Target: Cysteine-rich CPCC domain-containing protein, from Bacillales

Target sequence: MKREKCPCCGFPTIEERGIFDICELCYWEDDGQDDPNANEVWGGPNGNYSLTEARKNFKEHLIMYRDRRNIEK

Starting binder, a nanobody: EVQLQESGGGLVQAGGSLRLSCAASGSVPSTDSMGWYRQAPGKQREVVAVIITKTLIVYVDSVKGRFTISRDNAKNTVYLQMNSLKPEDTAVYYCNVIFRRNPLPMEWGKGTLVTVSS

Computed backbone of the complex, before any changes:
Amino acid sequence: MKREKCPCCGFPTIEERGIFDICELCYWEDDGQDDPNANEVWGGPNGNYSLTEARKNFKEHLIMYRDRRNIEK
Amino acid sequence: EVQLQESGGGLVQAGGSLRLSCAASGSVPSTDSMGWYRQAPGKQREVVAVIITKTLIVYVDSVKGRFTISRDNAKNTVYLQMNSLKPEDTAVYYCNVIFRRNPLPMEWGKGTLVTVSS
């Protein structure tokens, strides 16, 4: 089974780009955002996170969020 | 509460093999992810291999084809078979569980040191 790479963590964790699949590794919900627009905040299921910020958070603490205690957002 | 204990690390020459084990003290549902992470001196901890589902297993590119993660749910244990080891694989290796109800990782254990000599 071939999976697409999550744009946040880079691992092949989603079935299709842009259909709001949730990456089970980093928790990014894929709204189709990618590098041309990575610095933008699109809202929706990822709230006030841009893809650039989510990528940084994953690199630093292995999840897209700023604060592990705020994961409920 | 689940407690995790890593074992199997050691000193090995480049090209060699090691098998890491991680025993959980309690039951970990098959729907929760289990994986291996590592931290080399002076670097941030990184994903090595994670079993997300029975059919979804991910590896960092640098270990693909060399490392194999497996899980024995009856024993609440996850393994990492490490072949063709390279000096750059030298790190403390940690296991962890990601529970679906609480997606943050559990507190990290002490890990198991793998040293690969050239």
């Amino acid at each position: 089974m071939k999976r697409e790479k999550c744009p946040c963590c880079g691992f092949p964790t989603i079935e299709e780009r842009g259909i709001f699949d949730i990456c089970e590794l980093c928790y990014w919900e894929d709204d189709g955002q990618d590098d041309p627009n990575a610095n933008e905040v699109w809202g929706g299921p990822n709230g006030n996170y841009s893809l650039t910020e989510a990528r940084k958070n994953f690199k630093e603490h292995l999840i897209m969020y700023r604060d592990r205690r705020n994961i409920e957002k | 509460e689940v407690q995790l204990q890593e074992s199997g690390g050691g000193l090995v020459q480049a090209g060699g093999s090691l098998r890491l084990s991680c025993a959980a003290s309690g039951s970990v549902p098959s729907t929760d992810s289990m994986g291996w992470y590592r931290q080399a001196p002076g670097k941030q901890r990184e994903v090595v291999a994670v079993i997300i589902t029975k059919t979804l297993i991910v590896y960092v590119d640098s270990v693909k084809g060399r490392f194999t993660i497996s899980r024995d749910n009856a024993k609440n244990t996850v393994y990492l078979q490490m072949n063709s080891l390279k000096p750059e694989d030298t790190a403390v290796y940690y296991c962890n569980v990601i529970f679906r109800r609480n997606p943050l990782p559990m507190e990290w254990g002490k890990g198991t040191l793998v040293t690969v000599s050239s």

Every structure and every effect on binding described here is computed from predicted models; none has been measured.

## Variant 1: positions 50, 58 and 104

The swaps are Val50Asp and Val58Tyr in CDR2 and Leu104Ile in CDR3. Predicted affinity decreases sharply, and the parent stays as it is. In the parent, Val50 lies against the target's Leu25, Val58 against Phe11 and Pro12, and Leu104 against Ile63 and Ile71. The variant has no reliably modelled pose, so its new contacts cannot be read. One plausible reason is that Asp50 brings a negative charge to a place where a small hydrophobic side chain meets a leucine, but the three swaps are not separated.

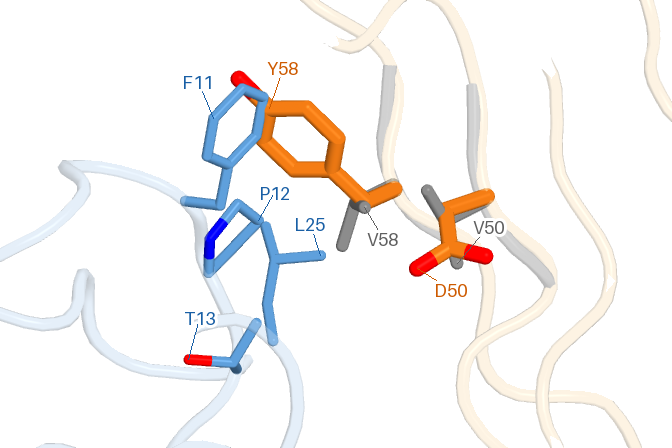
Val50Asp and Val58Tyr, laid onto the pose of the earlier design, with the old side chains in gray, the new ones in orange and the target's Phe11, Pro12, Thr13 and Leu25 in blue. Here and below, any dashes link polar atoms that lie close in one sampled model; the description keeps to bonds found in a majority of the models.

## Variant 2: positions 31, 100 and 102

This variant carries Thr31Asp in CDR1 with Arg100Lys and Asn102Ser in CDR3. Predicted affinity is essentially unchanged, and the parent is kept. Arg100 forms a salt bridge with the target's Glu24, and Lys100 forms it too. Positions 31 and 102 have no steady contact with the target before or after. The likely reading is that either positive side chain can answer Glu24.

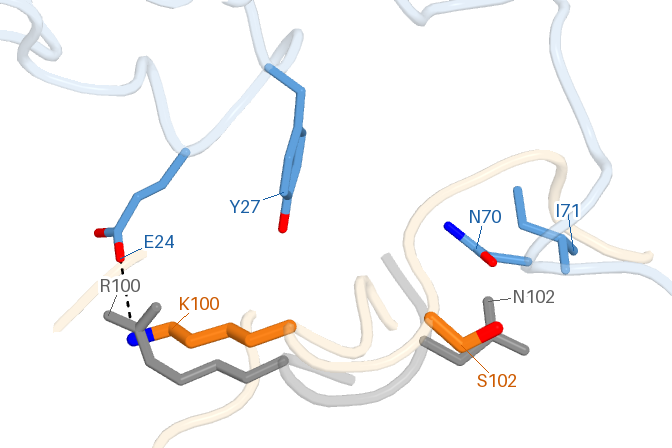
Arg100Lys and Asn102Ser, shown with the target's Glu24, Tyr27, Asn70 and Ile71.

## Variant 3: positions 99, 102 and 104

Three CDR3 swaps come together: Phe99His, Asn102Tyr and Leu104Ile. The variant is superior to the parent by the score, so all three are carried forward. Phe99 touches the target's Tyr27 only lightly, whereas the backbone of His99 hydrogen-bonds to it. Tyr102 now grazes Tyr27, where Asn102 had no steady contact. Ile104 gives something up: Leu104 sat against Ile63 and Ile71, and Ile104 only brushes Ile63. Nearby, the binder's Ile98 gains Leu25 and Pro103 gains Tyr65. The added contacts around Tyr27, Leu25 and Tyr65 may outweigh what position 104 loses, though no variant isolates any one swap.

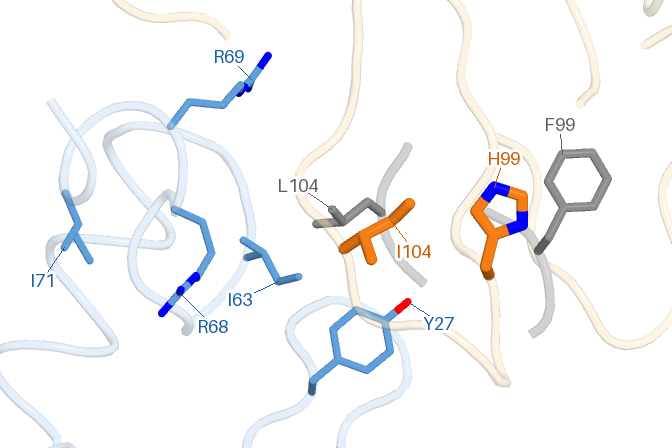
Leu104Ile and Phe99His, shown with the target's Tyr27, Ile63, Arg68, Arg69 and Ile71.

## Variant 4: positions 98 and 103

Ile98Met and Pro103Arg, both in CDR3, are predicted to weaken binding, and the parent is unchanged. Ile98 rests against the target's Leu25 and Tyr27; Met98 keeps only Tyr27. Pro103 sits against Tyr27 and Tyr65, while Arg103 stays on Tyr27 and hydrogen-bonds to Tyr65. A possible reason is that Met98 leaves Leu25 without making anything in its place, but the cost of Arg103 cannot be told apart from it.

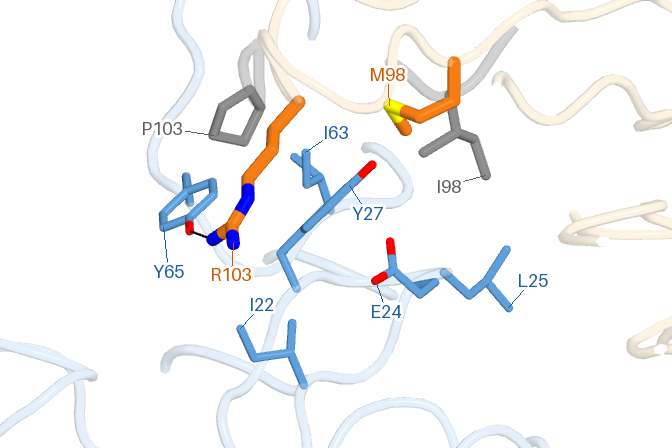
Pro103Arg and Ile98Met, shown with the target's Ile22, Glu24, Leu25, Tyr27, Ile63 and Tyr65.

## Variant 5: positions 56, 59 and 104

Here Leu56Arg and Tyr59Arg in CDR2 join Ile104Pro in CDR3. Predicted affinity is far lower, and none of the swaps is kept. Leu56 lies against the target's Arg3. Arg56 stays there and gains a salt bridge with Glu24, but it also places two positive charges close together. Position 59 touches Phe11 lightly in both designs, and Pro104 trades its light touch on Ile63 for contact with Tyr27. The whole pose shifts: Val58 loses Pro12, Ile98 loses Leu25, and the backbone hydrogen bond from His99 to Tyr27 disappears. Repulsion between Arg56 and Arg3 may contribute.

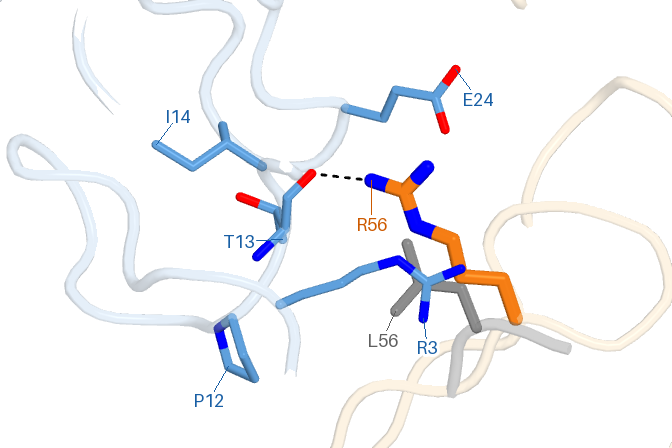
Leu56Arg, shown with the target's Arg3, Pro12, Thr13, Ile14 and Glu24.

## Variant 6: positions 56, 58 and 104

Leu56Arg and Val58Asp in CDR2 are combined with Ile104Asp in CDR3. By the score this variant is much inferior, and the parent stands. Before the swaps, Leu56 contacts the target's Arg3, Val58 lies against Phe11 and Pro12, and Ile104 lightly touches Ile63. Afterward the model does not settle on a trustworthy pose. Asp58 and Asp104 both put charge where the target offers hydrophobic side chains, which is a likely but unseparated cause.

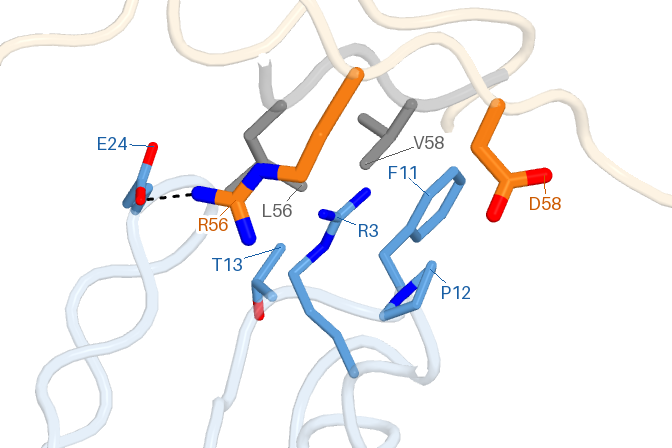
Leu56Arg and Val58Asp, shown with the target's Arg3, Phe11, Pro12, Thr13 and Glu24.

## Variant 7: positions 52, 59 and 104

With Ile52Thr and Tyr59Phe in CDR2 and Ile104Ser in CDR3, predicted affinity decreases, and the parent is retained. The contacts hardly explain this. Position 52 still lies against the target's Glu24, position 59 still brushes Phe11, and position 104 still touches Ile63 lightly. There are even gains: the binder's Ser33 hydrogen-bonds to Glu24, the backbone of Thr53 does the same, and Val47 reaches Phe58. Thr52 and Ser104 are smaller and more polar than isoleucine, so they may simply bury less hydrophobic surface.

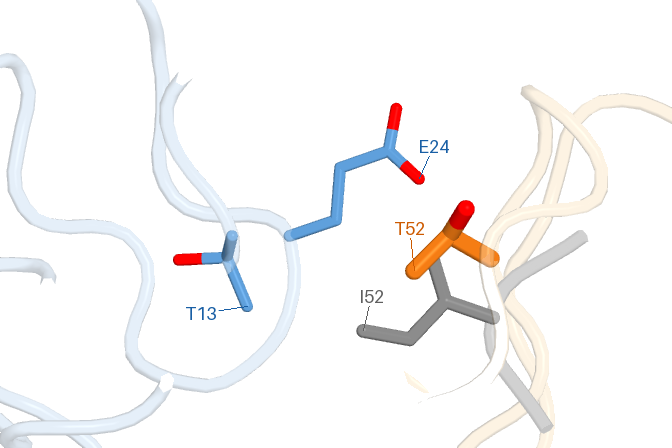
Ile52Thr, shown with the target's Thr13 and Glu24.

## Variant 8: positions 53, 98 and 100

The swaps are Thr53Ser in CDR2 and Ile98Gln and Arg100Lys in CDR3. Together they are predicted to strengthen binding, and all three enter the parent. Arg100 has by now only a light touch on the target's Glu24 and Tyr27, while Lys100 forms a salt bridge with Glu24. Gln98 gives up Ile98's hydrophobic contacts with Leu25 and Tyr27, but its side chain hydrogen-bonds to the backbone of Leu25. Position 53 has no steady contact either way.

Around them, Ile52 gains Leu25, Leu56 gains Thr13 and Ile104 gains Tyr27. In exchange, His99 loses its backbone hydrogen bond to Tyr27, and Pro103 loses Tyr27 and Tyr65. The restored charge pairing with Glu24 is a reasonable part of the explanation, not a proven one.

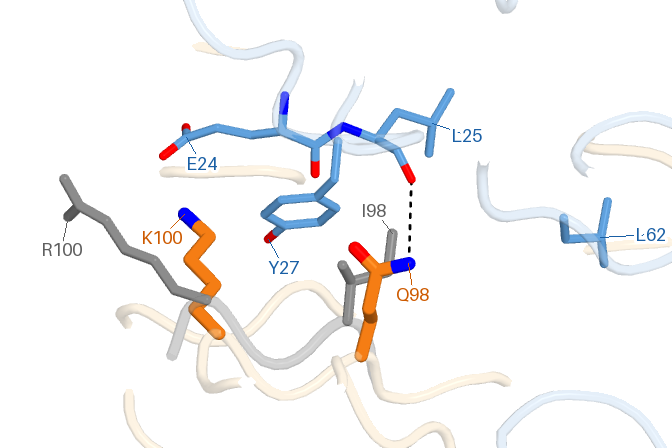
Ile98Gln and Arg100Lys, shown with the target's Glu24, Leu25, Tyr27 and Leu62.

## Variant 9: positions 52 and 104

Ile52Leu in CDR2 and Ile104Thr in CDR3 make a variant that is inferior by the score, so the parent remains. Leu52 keeps the contacts of Ile52 with the target's Glu24 and Leu25. The visible change is at position 104, where Ile104 lies against Tyr27 and Ile63 and Thr104 holds no steady contact. The binder's Met106 also loses Ile63. The smaller, more polar threonine probably suits this hydrophobic site less well.

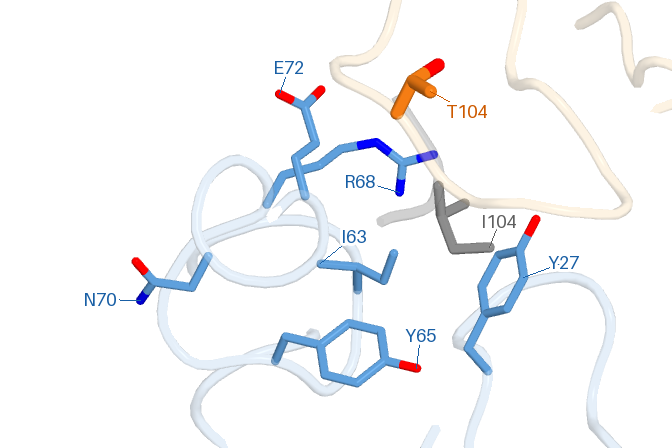
Ile104Thr, shown with the target's Tyr27, Ile63, Tyr65, Arg68, Asn70 and Glu72.

## Variant 10: positions 52, 103 and 106

This variant combines Ile52Lys in CDR2 with Pro103Arg and Met106Leu in CDR3. Predicted affinity falls heavily, and the parent does not change. Ile52 contacts the target's Glu24 and Leu25, the backbone of Pro103 hydrogen-bonds to Asn70, and Met106 lies against Leu62, Ile63 and Asn70. No dependable pose emerges for the variant. Lys52 could in principle attract Glu24, but its charge is a poor match for Leu25; how much each swap costs is unknown.

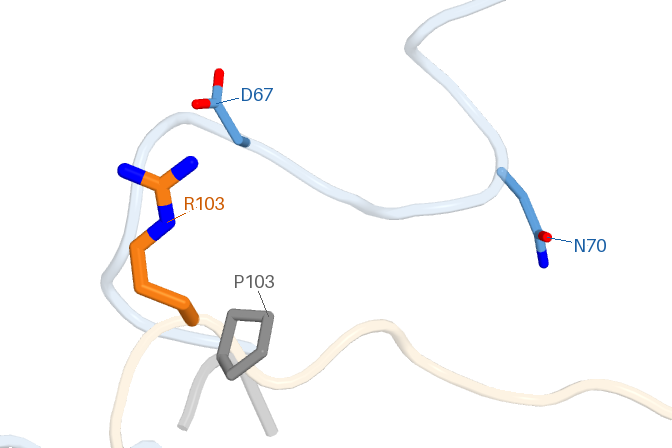
Pro103Arg, shown with the target's Asp67 and Asn70.

## Variant 11: positions 53 and 104

Ser53Thr in CDR2 and Ile104Leu in CDR3 both return a residue of the starting design. Predicted affinity increases, and both swaps are carried forward. Thr53 now grazes the target's Glu24. Ile104 touches Tyr27 and Ile63; Leu104 holds both, adds Ile71, and makes a backbone hydrogen bond to Arg68.

The pose shifts as well. Gln44 reaches Lys59, Gln98 hydrogen-bonds to Arg68, and Tyr102 settles against Ile71, while Met106 leaves Leu62 and Ile63. Leucine's differently branched side chain may fill this hydrophobic site better, although Thr53 changes at the same time.

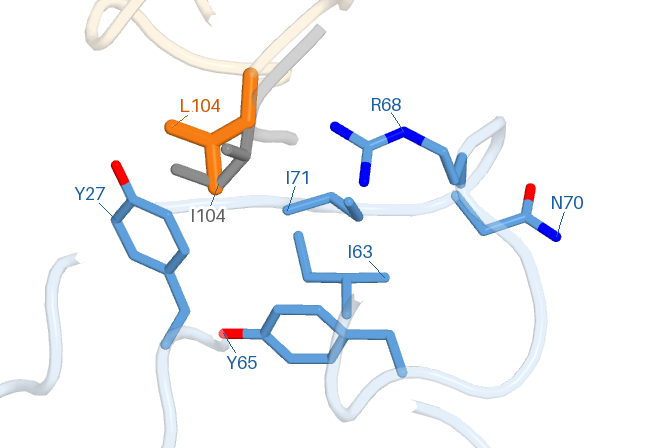
Ile104Leu, shown with the target's Tyr27, Ile63, Tyr65, Arg68, Asn70 and Ile71.

## Variant 12: positions 54, 101 and 104

Lys54Pro in CDR2 is tried with Arg101Ala and Leu104Ile in CDR3. The variant is predicted to weaken binding, and the parent is kept. Neither position 54 nor position 101 has steady contact with the target in either design. Ile104 keeps Tyr27 but loses Ile63, Ile71 and the backbone hydrogen bond to Arg68. Gln98 also loses its hydrogen bond to Arg68, and Tyr102 loses Ile71 and Lys73. The contacts point to position 104 as the likelier source, without excluding the other two swaps.

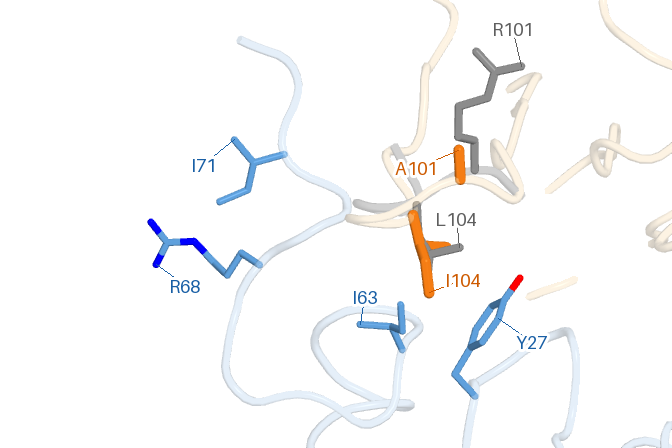
Leu104Ile and Arg101Ala, shown with the target's Tyr27, Ile63, Arg68 and Ile71.

## Variant 13: positions 100, 104 and 106

Lys100Arg, Leu104Val and Met106Thr all fall in CDR3. Predicted affinity is lower, and the parent stays. Arg100 preserves the salt bridge with the target's Glu24. Val104, however, has none of Leu104's steady contacts, and Thr106 loses Met106's contact with Arg68. Tyr27 gains a hydrogen bond from Gln98, a backbone hydrogen bond from His99 and contact with Pro103. Elsewhere, Gln44 loses Lys59, Ile52 loses Leu25 and Leu56 loses Thr13. Valine is shorter than leucine and may not reach far enough.

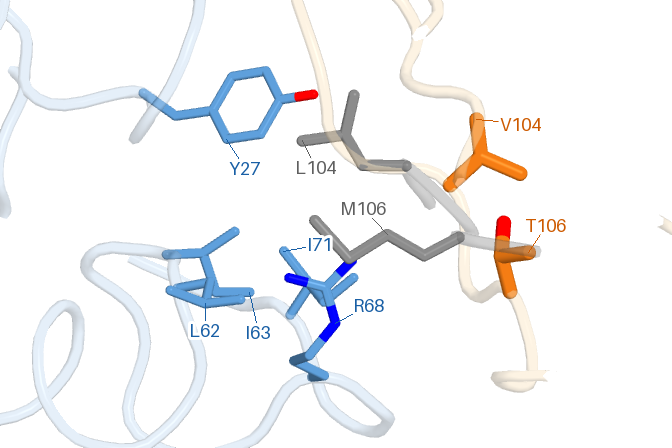
Leu104Val and Met106Thr, shown with the target's Tyr27, Leu62, Ile63, Arg68 and Ile71.

## Variant 14: positions 52, 102 and 104

Ile52Tyr in CDR2 accompanies Tyr102Arg and Leu104Arg in CDR3. This variant is far inferior by the score, and the parent is unchanged. In the parent, Ile52 contacts the target's Glu24 and Leu25, Tyr102 lies against Ile71 and Lys73, and Leu104 meets Tyr27, Ile63 and Ile71. The new arrangement cannot be modelled with confidence. Arg104 would bring a positive charge into a largely hydrophobic site, a plausible contributor among three.

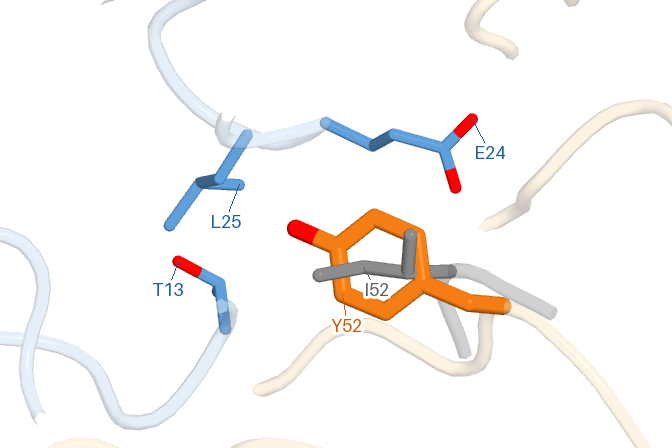
Ile52Tyr, laid onto the pose of the earlier design, shown with the target's Thr13, Glu24 and Leu25.

## Variant 15: positions 100, 102 and 105

The CDR3 swaps Lys100Asn, Tyr102Glu and Pro105Glu come together. They are predicted to weaken binding greatly, and the parent holds. Asn100 hydrogen-bonds to the target's Tyr27 but loses the salt bridge with Glu24. Glu102 has no steady contact, where Tyr102 met Ile71 and Lys73. Glu105 gains a salt bridge with Arg69 in place of Pro105's light touch on Arg68.

Gln98 turns from Arg68 to the backbone of Leu25, and Pro103 gains Arg69. Leu104 gains Tyr65 but loses Ile71 and its backbone hydrogen bond to Arg68. Losing the positive charge opposite Glu24 probably matters, and the new salt bridge does not make up the total.

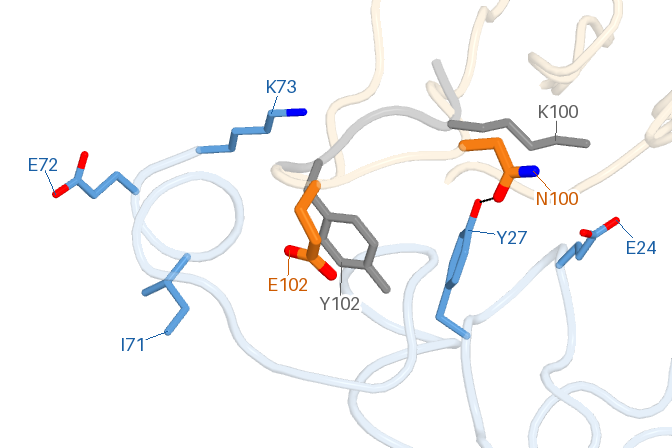
Lys100Asn and Tyr102Glu, shown with the target's Glu24, Tyr27, Ile71, Glu72 and Lys73.

## Variant 16: positions 56, 102 and 106

Leu56Glu in CDR2 is paired with Tyr102Trp and Met106His in CDR3. Predicted affinity drops steeply, and the parent remains. Leu56 lies against the target's Arg3 and Thr13. Glu56 forms a salt bridge with Arg3 but comes close to Glu24, which has the same charge. Trp102 contacts Tyr65 instead of Ile71 and Lys73, and the side chain of His106 hydrogen-bonds to the backbone of Leu62 instead of meeting Arg68.

The backbone of Pro103 gains a hydrogen bond to Tyr65, but Ile52 loses Leu25, and Gln98 and Leu104 both lose their hydrogen bonds to Arg68. Repulsion between Glu56 and Glu24 may offset the new salt bridge.

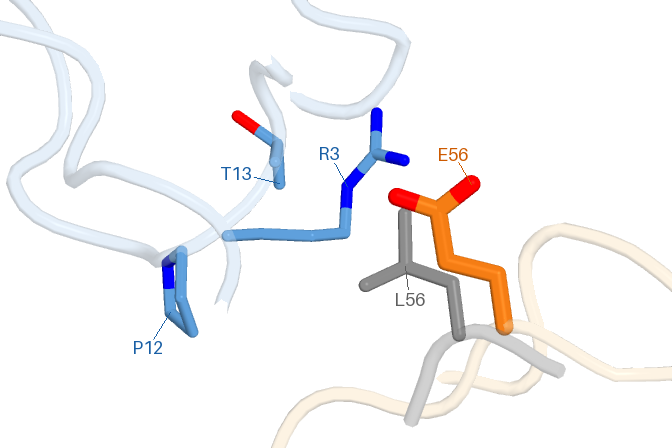
Leu56Glu, shown with the target's Arg3, Pro12 and Thr13.

## Variant 17: positions 58, 102 and 103

Val58Ile in CDR2 joins Tyr102Gln and Pro103Val in CDR3. The variant is much inferior by the score, and its swaps are not kept. Ile58 retains the target's Phe11 and Pro12 and adds Leu25, so its own contacts do not explain the drop. Gln102 has no steady contact, and Val103 loses Pro103's light touch on Arg68 and Ile71. Met106 gains Leu62, while Ile52 loses Leu25, Leu56 loses Thr13 and Gln98 loses Arg68. Replacing aromatic Tyr102 with a polar, non-aromatic side chain is one possible cause.

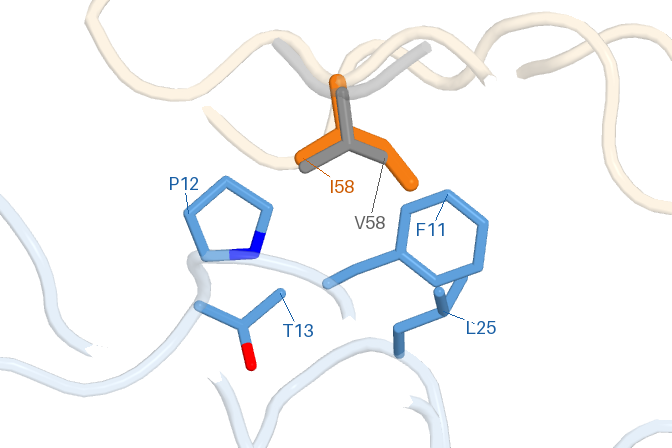
Val58Ile, shown with the target's Phe11, Pro12, Thr13 and Leu25.

## The best design and what the target wants

The best design by the score is variant 11, and its predicted affinity is far higher than that of the start. It differs from the start at four CDR3 positions: Ile98Gln, Phe99His, Arg100Lys and Asn102Tyr.

Final sequence: EVQLQESGGGLVQAGGSLRLSCAASGSVPSTDSMGWYRQAPGKQREVVAVIITKTLIVYVDSVKGRFTISRDNAKNTVYLQMNSLKPEDTAVYYCNVQHKRYPLPMEWGKGTLVTVSS

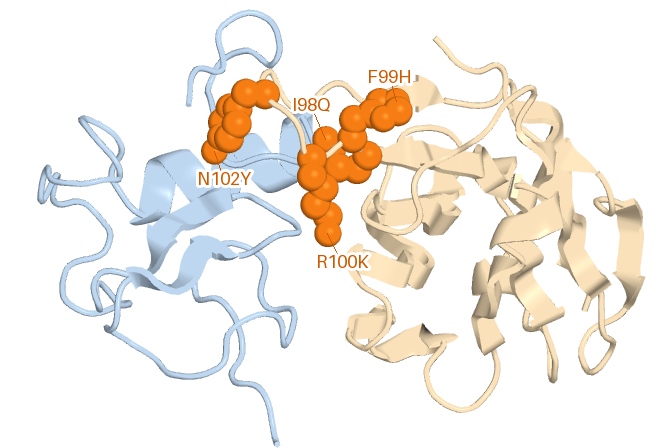
The whole final complex, with the target in pale blue, the binder in pale orange and the side chains that differ from the start as orange spheres.

The predictions favor a hydrophobic CDR2 face. Val50 and Ile52 meet the target's Leu25, Val58 meets Phe11 and Pro12, and Leu56 covers Arg3 and Thr13. Every variant that changes one of these four positions scores worse, though always alongside other swaps. Charge at 56 looks unpromising with either sign, since Arg3 and Glu24 are both nearby.

In CDR3, position 100 wants a positive side chain for Glu24; lysine and arginine both serve. Leucine looks best at 104, where it meets Tyr27, Ile63 and Ile71. Isoleucine appears in one improved variant, but changing it back to leucine accompanies a further gain, and smaller, polar or charged replacements all sit in weaker variants. Tyr102 suits Ile71 and Lys73, and its arginine, glutamate, tryptophan and glutamine replacements all occur in much weaker variants. Gln98 can hydrogen-bond to Leu25's backbone or to Arg68. Pro103 and Met106 are best left alone on this evidence, though no variant tests either by itself.

The main thing to avoid is placing charge or small polar groups against the target's hydrophobic side chains. A new hydrogen bond or salt bridge is no guarantee of a gain: several weaker variants form one while losing contacts elsewhere.